Student: The target is the MoaD/ThiS family protein from Staphylothermus marinus.

Target sequence: MKIRVKYLMWLRDKIGVESEEYVFDREITLRELINLLKNKHVNLEKFLDRGFNVEDSIIIIVNGKSINQNLDYVLNNNDEVVLLPPVSGG

Starting design: DEAFRELKEYYKEDVIYLIKVFGSGKAGEALEEWLRLPIRENRDMRRIFKEVAEELAEDGDEELKEIARRFLERYREVFEEAEAEDQ

Folding the sequences together gives this model.
């Protein structure tokens, strides 16, 4: 199972990469992916542990639509997960 | 001006992606709220979104033109309100 992750806008600068690909041998939830990303990119942790305040929290888009932060969403093969940074200052 | 043009080019592909999402009508409530904040409070981001969408509406392929026009129409009030506040 292959998942693409993209970091948009100024989040790309904070992470240092534009996109990543992850391959898993089983189905994973968005929660499992988010935990993996927090471990790989330490500077994401503070933005991913926040509530759903758009000023302080990363917004997650799956396949071109917001999933309303449903972390139990089960990802499918070739899903694209796009992260938008918090709105606060550029 | 050179700084702005560099900023616009740096974010252009990301902004095109977002214009497609917003113009397609697939954005949810949280993503809609996200868009309104940079347009209202960040003059540079507002310019980038507007200029890129206008360029796509004029010079994109037919699908992109339609999506960009829908984006501009859907969010026209947000842009107009923000521009009025800058005066």

Everything here, structures and outcomes alike, is computed: a change in binding is a model's forecast, not a laboratory result.

Student: The first mutant carries two mutations in the binder, Tyr17 to Phe in helix 1 and Ala30 to Asn in helix 2. In the parent, Tyr17 lies against the target's Leu8 and Val82, and Ala30 only grazes the target's Ile59 and Ser66. How does it do?

Tutor: By the model, it is about as likely to bind as the parent, so the starting design stays the parent. Phe17 keeps Leu8 and Val82 and adds the target's Ile61, while Asn30 now rests on the target's Phe52. Phe is still large and aromatic, which probably explains why losing the hydroxyl costs little. The added contacts bring no predicted gain.

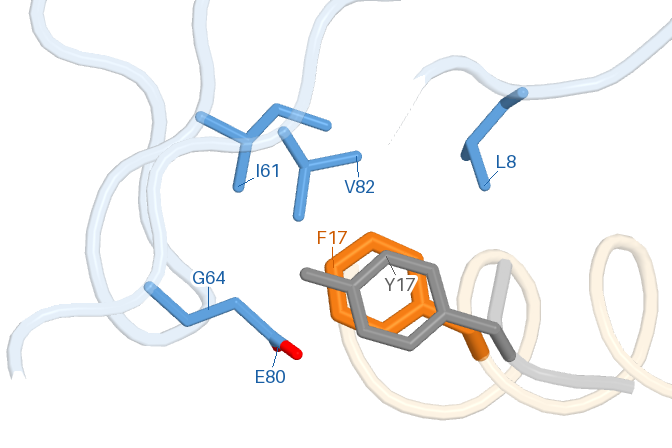
Tyr17 to Phe in the binder, with the old side chain in gray, the new one in orange and the target's Leu8, Ile61, Gly64, Glu80 and Val82 in blue. Only one of the repeated predictions is pictured each time, with dashes for its possible hydrogen bonds; the text goes by what most predictions agree on, which may be fewer bonds.

Student: Next is a single mutation in helix 1, Asp14 to Gln. Asp14 sits against the target's Leu8 and Met9, its side chain hydrogen-bonds to the backbone of Met9, and it forms a salt bridge with the target's Arg12. What does Gln do there?

Tutor: It is predicted to weaken binding by a large margin, and the parent is unchanged. The model finds no reliable placement for this mutant, so there are no new contacts to compare. The likely reason is charge: Gln is polar but neutral, so it cannot replace the salt bridge to Arg12.

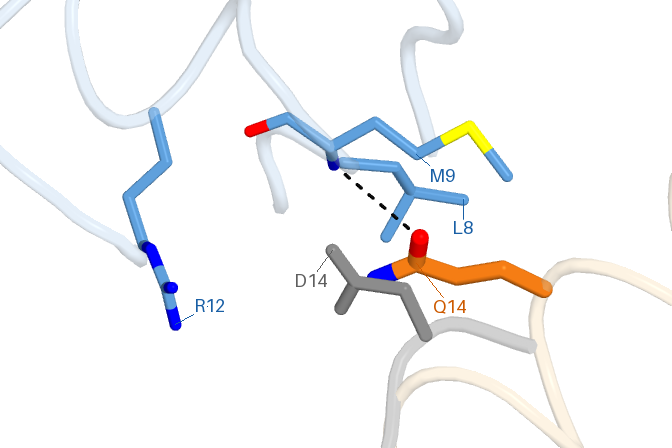
Asp14 to Gln in the binder, shown with the target's Leu8, Met9 and Arg12.

Student: Now Tyr17 to Ile, together with Glu85 to Ala in helix 4. Glu85 has no lasting contact with the target. Does the pair matter?

Tutor: The predicted effect is close to neutral, and the starting design remains the parent. Ile17 still touches the target's Leu8 but trades Val82 for Lys6. Elsewhere, the binder's Trp34 picks up the target's Trp10 and Val54, which may offset the smaller side chain at 17. Ala85 touches nothing, as Glu85 did before it.

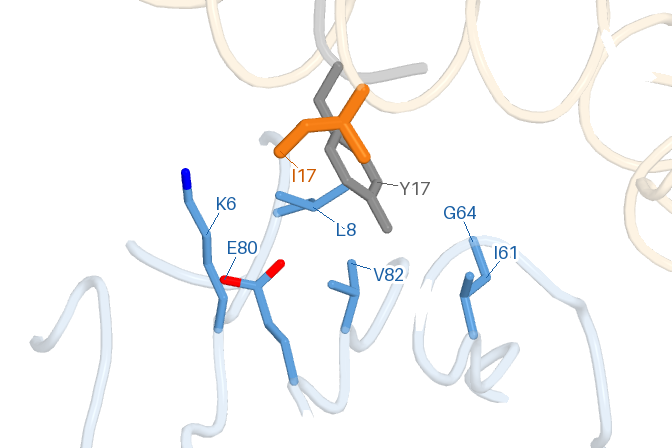
Tyr17 to Ile in the binder, near the target's Lys6, Leu8, Ile61, Gly64, Glu80 and Val82.

Student: The next mutant has Leu37 to Lys in helix 2. Leu37 brushes the target's Glu55 and Val87. What happens with a charged side chain?

Tutor: No real change is expected, and the parent stays put. Lys37 rests on Val87, but neighboring Pro38 in the binder loses its own contact with that same residue. One contact gained and one lost fits a flat result. Glu55 is nearby and oppositely charged, yet no salt bridge to it appears.

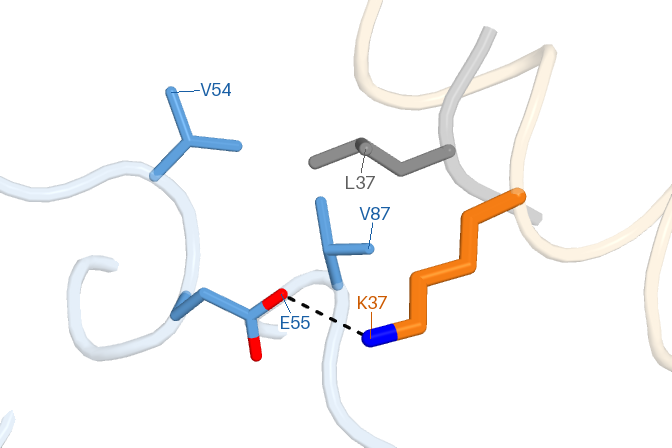
Leu37 to Lys in the binder, beside the target's Val54, Glu55 and Val87.

Student: Then Lys26 to Gly, in the loop between helices 1 and 2. Lys26 lies along the target's Lys65. What is left when the side chain goes?

Tutor: The mutant is neither more nor less likely to bind, by the model, and it is not carried forward. Gly26 gives up the contact with Lys65, but its backbone now hydrogen-bonds with the backbone of the target's Ser66, and Trp34 gains Val54. Lys26 and Lys65 carry the same charge, so losing that pairing is probably no great sacrifice.

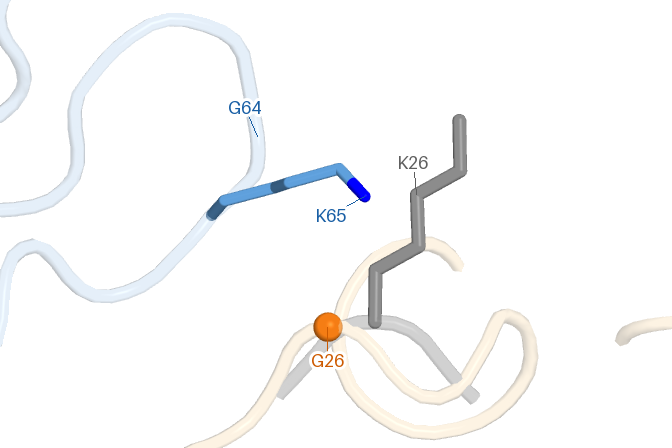
Lys26 to Gly in the binder, with the target's Gly64 and Lys65.

Student: Another double mutant: Tyr17 to Glu and Trp34 to Phe. Trp34, in helix 2, covers the target's Ile59, Leu84 and Val87, and its side chain hydrogen-bonds to the backbone of Pro85. What comes of changing both?

Tutor: It is predicted to bind far more weakly, so the starting design is still the parent. The model cannot place the mutant with any confidence. Glu17 would put a negative charge beside the greasy Leu8 and Val82, and Phe34 has no ring nitrogen to keep the hydrogen bond to Pro85. Either could hurt, and this mutant cannot separate them.

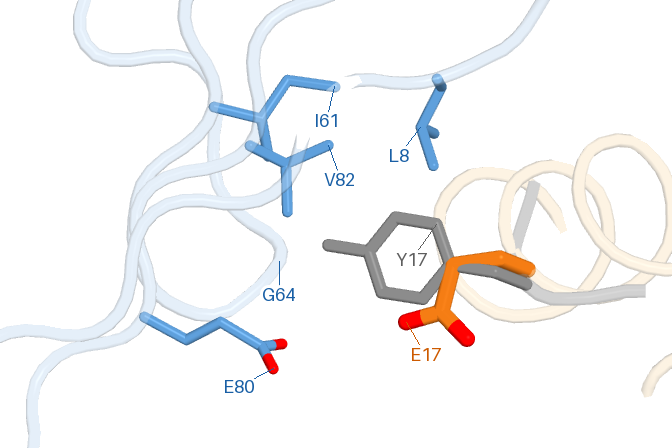
Tyr17 to Glu in the binder, facing the target's Leu8, Ile61, Gly64, Glu80 and Val82.

Student: Leu18 to Arg comes next, alone. Leu18 is in helix 1, against the target's Leu8 and Leu84. Can Arg take its place?

Tutor: The mutation is expected to hurt badly, and the parent does not change. Again there is no dependable pose. Leu18 meets two leucines, so a long, positively charged side chain is probably a poor match for that greasy patch.

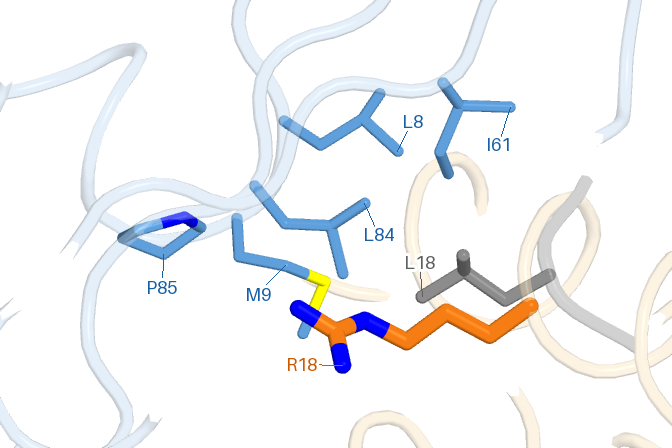
Leu18 to Arg in the binder, laid onto the earlier design's pose, with the target's Leu8, Met9, Ile61, Leu84 and Pro85.

Student: Now Ala30 to Asp, combined with Glu58 to Arg in helix 3. Glu58 has no steady contact with the target, and Ala30 is the small residue grazing Ile59 and Ser66. What does this pair do?

Tutor: This mutant is more likely to bind, by the model, and it becomes the new parent, carrying both Asp30 and Arg58. Asp30 settles against the target's Phe52, Ile59 and Asn68 and hydrogen-bonds to Ser66 and Gln69. Trp34 also gains Val54. Arg58 touches nothing, so the contacts point to Asp30, whose polar side chain suits these polar neighbors. Still, the two mutations were never tested apart.

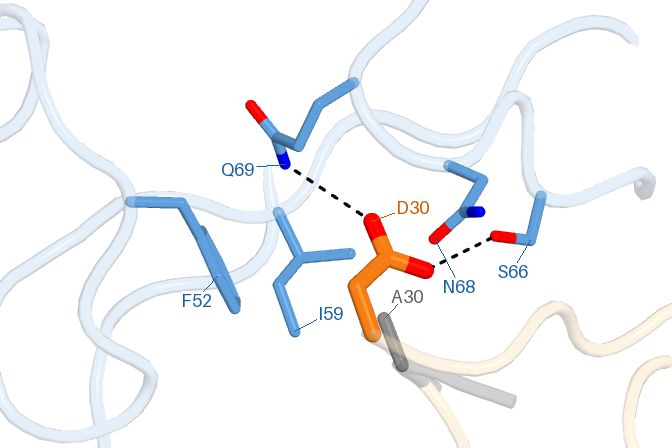
Ala30 to Asp in the binder, among the target's Phe52, Ile59, Ser66, Asn68 and Gln69.

Student: On that parent, Asp14 to Met goes in with Ala27 to Phe. Ala27 is in the loop and hardly reaches the target's Ser66. Can a greasy residue work at 14?

Tutor: The predicted effect is strongly negative, and the Asp30 and Arg58 design remains the parent. No trustworthy pose emerges. Met could suit Leu8 and Met9, but it has no charge for the target's Arg12. Gln14 alone was enough for a large predicted loss, so losing Asp14 probably matters here too, though Phe27 may add to it.

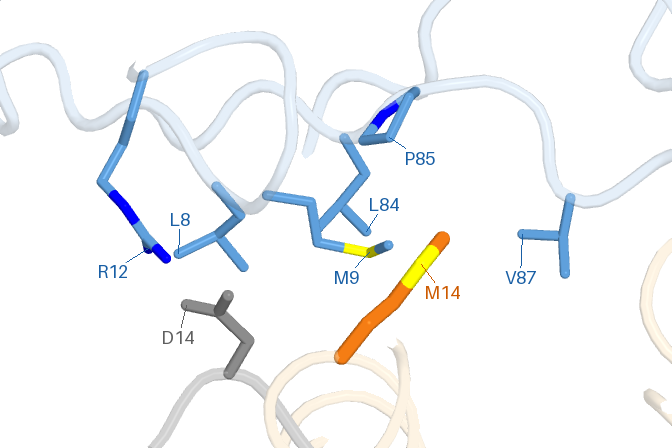
Asp14 to Met in the binder, near the target's Leu8, Met9, Arg12, Leu84, Pro85 and Val87.

Student: Position 18 again, this time Leu18 to Lys by itself. Does Lys fare differently from Arg?

Tutor: No, it is predicted to weaken binding just as severely, and the parent stands. The model offers no firm placement. With two different positively charged side chains failing in the predictions, the inference that this spot beside Leu8 and Leu84 needs a greasy residue grows stronger.

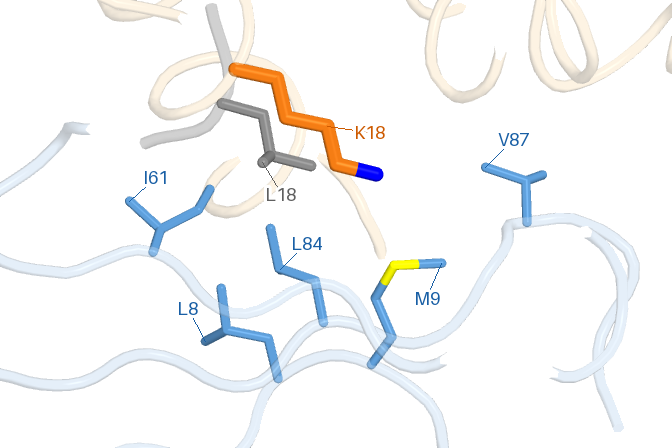
Leu18 to Lys in the binder, with the target's Leu8, Met9, Ile61, Leu84 and Val87.

Student: Next, Asp14 to Ile together with Ala27 to Trp. What does the model make of that?

Tutor: It is far less likely to bind, by the model, and nothing is carried forward. The pose is unreliable once more. Ile, like Met, is uncharged and cannot pair with Arg12, which is the probable problem. The bulky Trp27 is a second suspect that this mutant cannot clear.

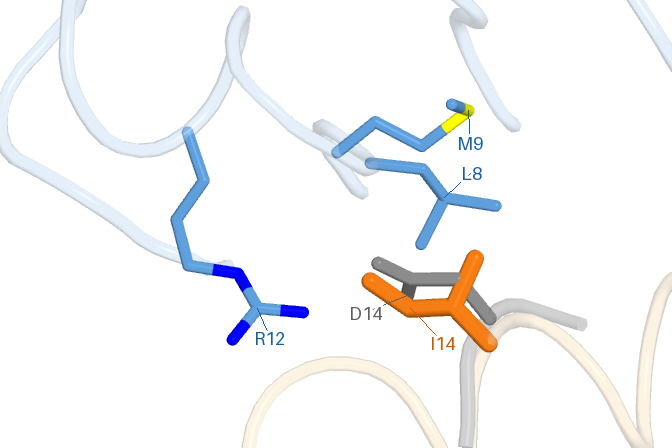
Asp14 to Ile in the binder, beside the target's Leu8, Met9 and Arg12.

Student: Lys26 to Gly returns, now on the parent with Asp30 and Arg58. Here Lys26 touches the target's Gly64 and Lys65, and its backbone already hydrogen-bonds with the backbone of Ser66. Is the answer the same as before?

Tutor: This time it is expected to help, and Gly26 joins Asp30 and Arg58 in the new parent. The backbone hydrogen bond to Ser66 stays, while the side-chain contacts with Gly64 and Lys65 go. Removing a positive charge from beside Lys65 may contribute, but that was equally true on the starting design, where the effect was flat. The contacts do not say why the background matters.

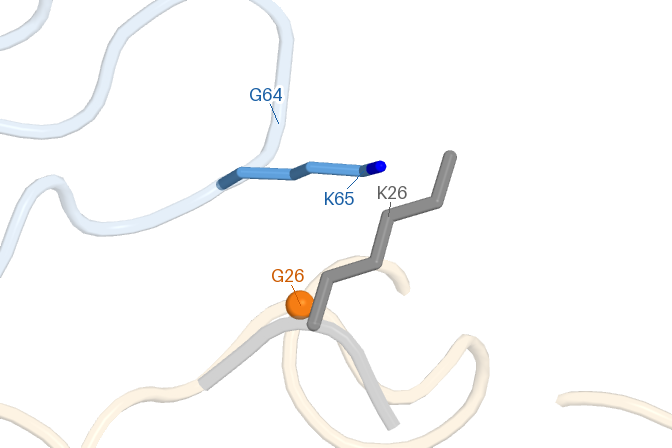
Lys26 to Gly in the binder, on the later parent, with the target's Gly64 and Lys65.

Student: What about Glu29 to Lys, at the start of helix 2? Glu29 comes only marginally near the target's Asn68.

Tutor: The model sees no meaningful difference, so the parent is kept. Lys29 is just as marginal to Asn68 as Glu29 was. Reversing a charge probably matters little where the side chain hardly meets the target.

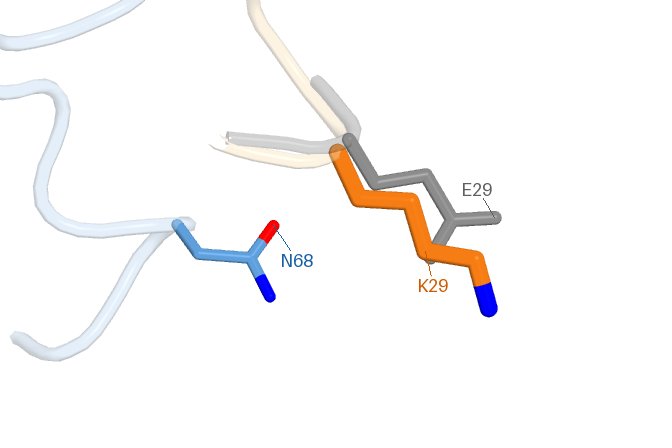
Glu29 to Lys in the binder, near the target's Asn68.

Student: Then Pro38 to Ala, in helix 2. Pro38 rests on the target's Val87. Does the smaller residue change anything?

Tutor: It is predicted to strengthen binding, and Ala38 is added to the parent alongside Gly26, Asp30 and Arg58. Ala38 keeps the same contact with Val87, so the contacts do not explain the gain. What they do show is that a small, nonpolar side chain is enough here.

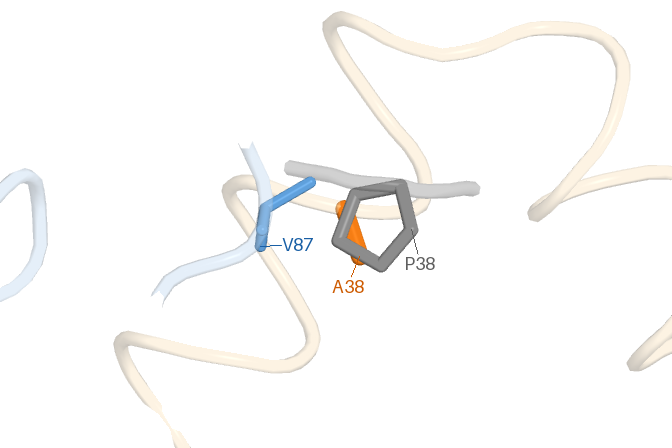
Pro38 to Ala in the binder, against the target's Val87.

Student: On this parent, Tyr17 touches the target's Leu8, Ile61 and Val82. The next mutant has Tyr17 to Ile with Glu77 to Arg in helix 4, where Glu77 has no steady contact. How does it compare?

Tutor: It is predicted to bind more weakly, and the parent is unchanged. Ile17 loses all three of those contacts and touches only the target's Lys6. Asp30 also loses its contact with Ile59 and its hydrogen bond to Ser66. Arg77 stays clear of the target, so the smaller, non-aromatic residue at 17 is the likelier cause, though not a proven one.

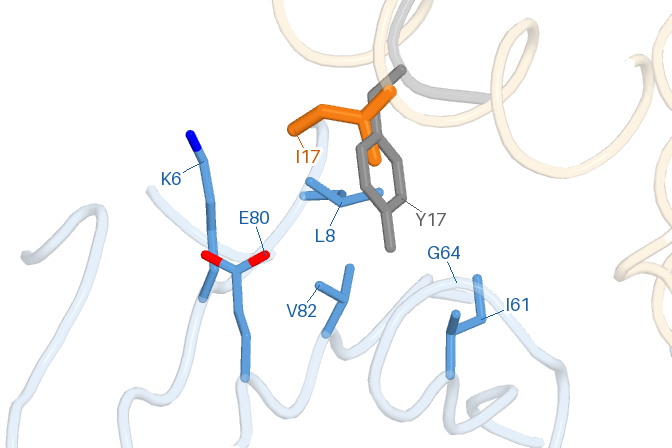
Tyr17 to Ile in the binder, paired with Glu77 to Arg, with the target's Lys6, Leu8, Ile61, Gly64, Glu80 and Val82.

Student: And Tyr17 to Ile with a different partner, Ala57 to Val in helix 3? Ala57 has no steady contact either.

Tutor: Binding is again predicted to weaken, and the parent holds. Ile17 is left with Lys6 alone, and Asp30 loses Ile59 and its hydrogen bonds to Ser66 and Gln69. Val57 makes no lasting contact. Ile17 is what the two mutants share, which strengthens the case against it on this parent, even though it looked neutral on the starting design.

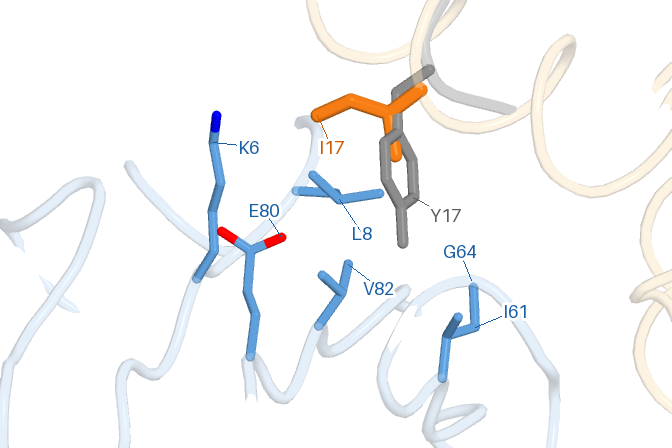
Tyr17 to Ile in the binder, paired with Ala57 to Val, with the target's Lys6, Leu8, Ile61, Gly64, Glu80 and Val82.

Student: Next, Gly26 to Ala and Leu31 to Gly. Leu31, in helix 2, sits against the target's Ile59, Ile61 and Ser66. What happens?

Tutor: The mutant is predicted to bind much more weakly, so the parent stays. Ala26 keeps the backbone hydrogen bond to Ser66 and touches Lys65, but Gly31 has no steady contact at all. Losing a greasy side chain beside two isoleucines is the probable main cost, although the mutations were not separated.

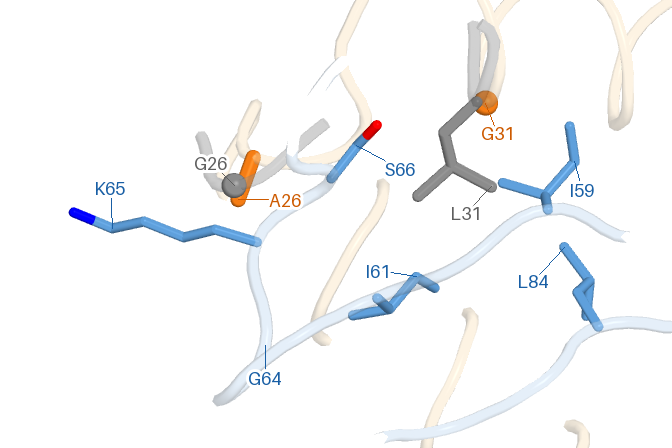
Gly26 to Ala and Leu31 to Gly in the binder, with the target's Ile59, Ile61, Gly64, Lys65, Ser66 and Leu84.

Student: Another double: Leu18 to Arg with Asp30 to His. Asp30 now also hydrogen-bonds through its backbone to the target's Asn68. What is the result?

Tutor: The predicted effect is strongly negative, and the parent is kept. No pose can be relied on. Arg18 alone brought a similarly large predicted loss on the starting design, so it could account for this one. What His30 does by itself stays unknown.

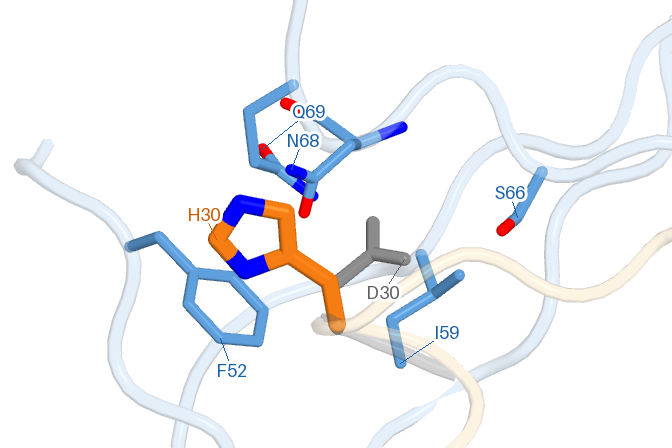
Asp30 to His in the binder, laid onto the earlier design's pose, with the target's Phe52, Ile59, Ser66, Asn68 and Gln69.

Student: Which design stands at the end?

Tutor: The last parent, which carries Lys26 to Gly, Ala30 to Asp, Pro38 to Ala and Glu58 to Arg. It is predicted to bind far more tightly than the starting design.

Final design: DEAFRELKEYYKEDVIYLIKVFGSGGAGEDLEEWLRLAIRENRDMRRIFKEVAEELARDGDEELKEIARRFLERYREVFEEAEAEDQ

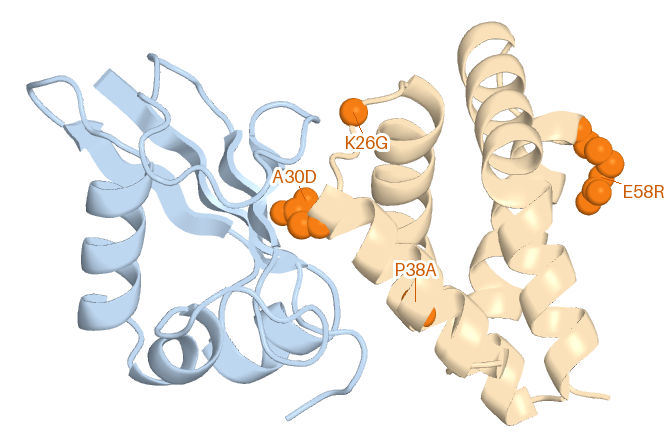
The whole final complex, with the target in pale blue, the binder in pale orange and the side chains that differ from the start as orange spheres.

Student: So what does this target want from a binder?

Tutor: The predictions favor a greasy core with a few well-placed polar contacts. Position 18 needs a greasy side chain such as Leu against the target's Leu8 and Leu84; Arg and Lys there are both predicted to be very costly. Position 14 needs Asp, for Arg12 and the backbone of Met9. Gln alone fails in the model, and Met and Ile fail in company with changes at 27.

Student: And the other positions?

Tutor: Position 17 favors a large aromatic: Phe looks as good as Tyr, Ile ranges from neutral to worse, and Glu appears only in a poor double mutant. Leu31 and Trp34 seem to matter for the greasy surface around Ile59, but each was changed only alongside another residue. At 30, Asp suits the polar group of Ser66, Asn68 and Gln69, with its credit shared with Arg58. Gly at 26 and Ala at 38 are favored on the later parents, for reasons the contacts leave open. Above all, avoid putting a positive charge at 18 or giving up the negative charge at 14.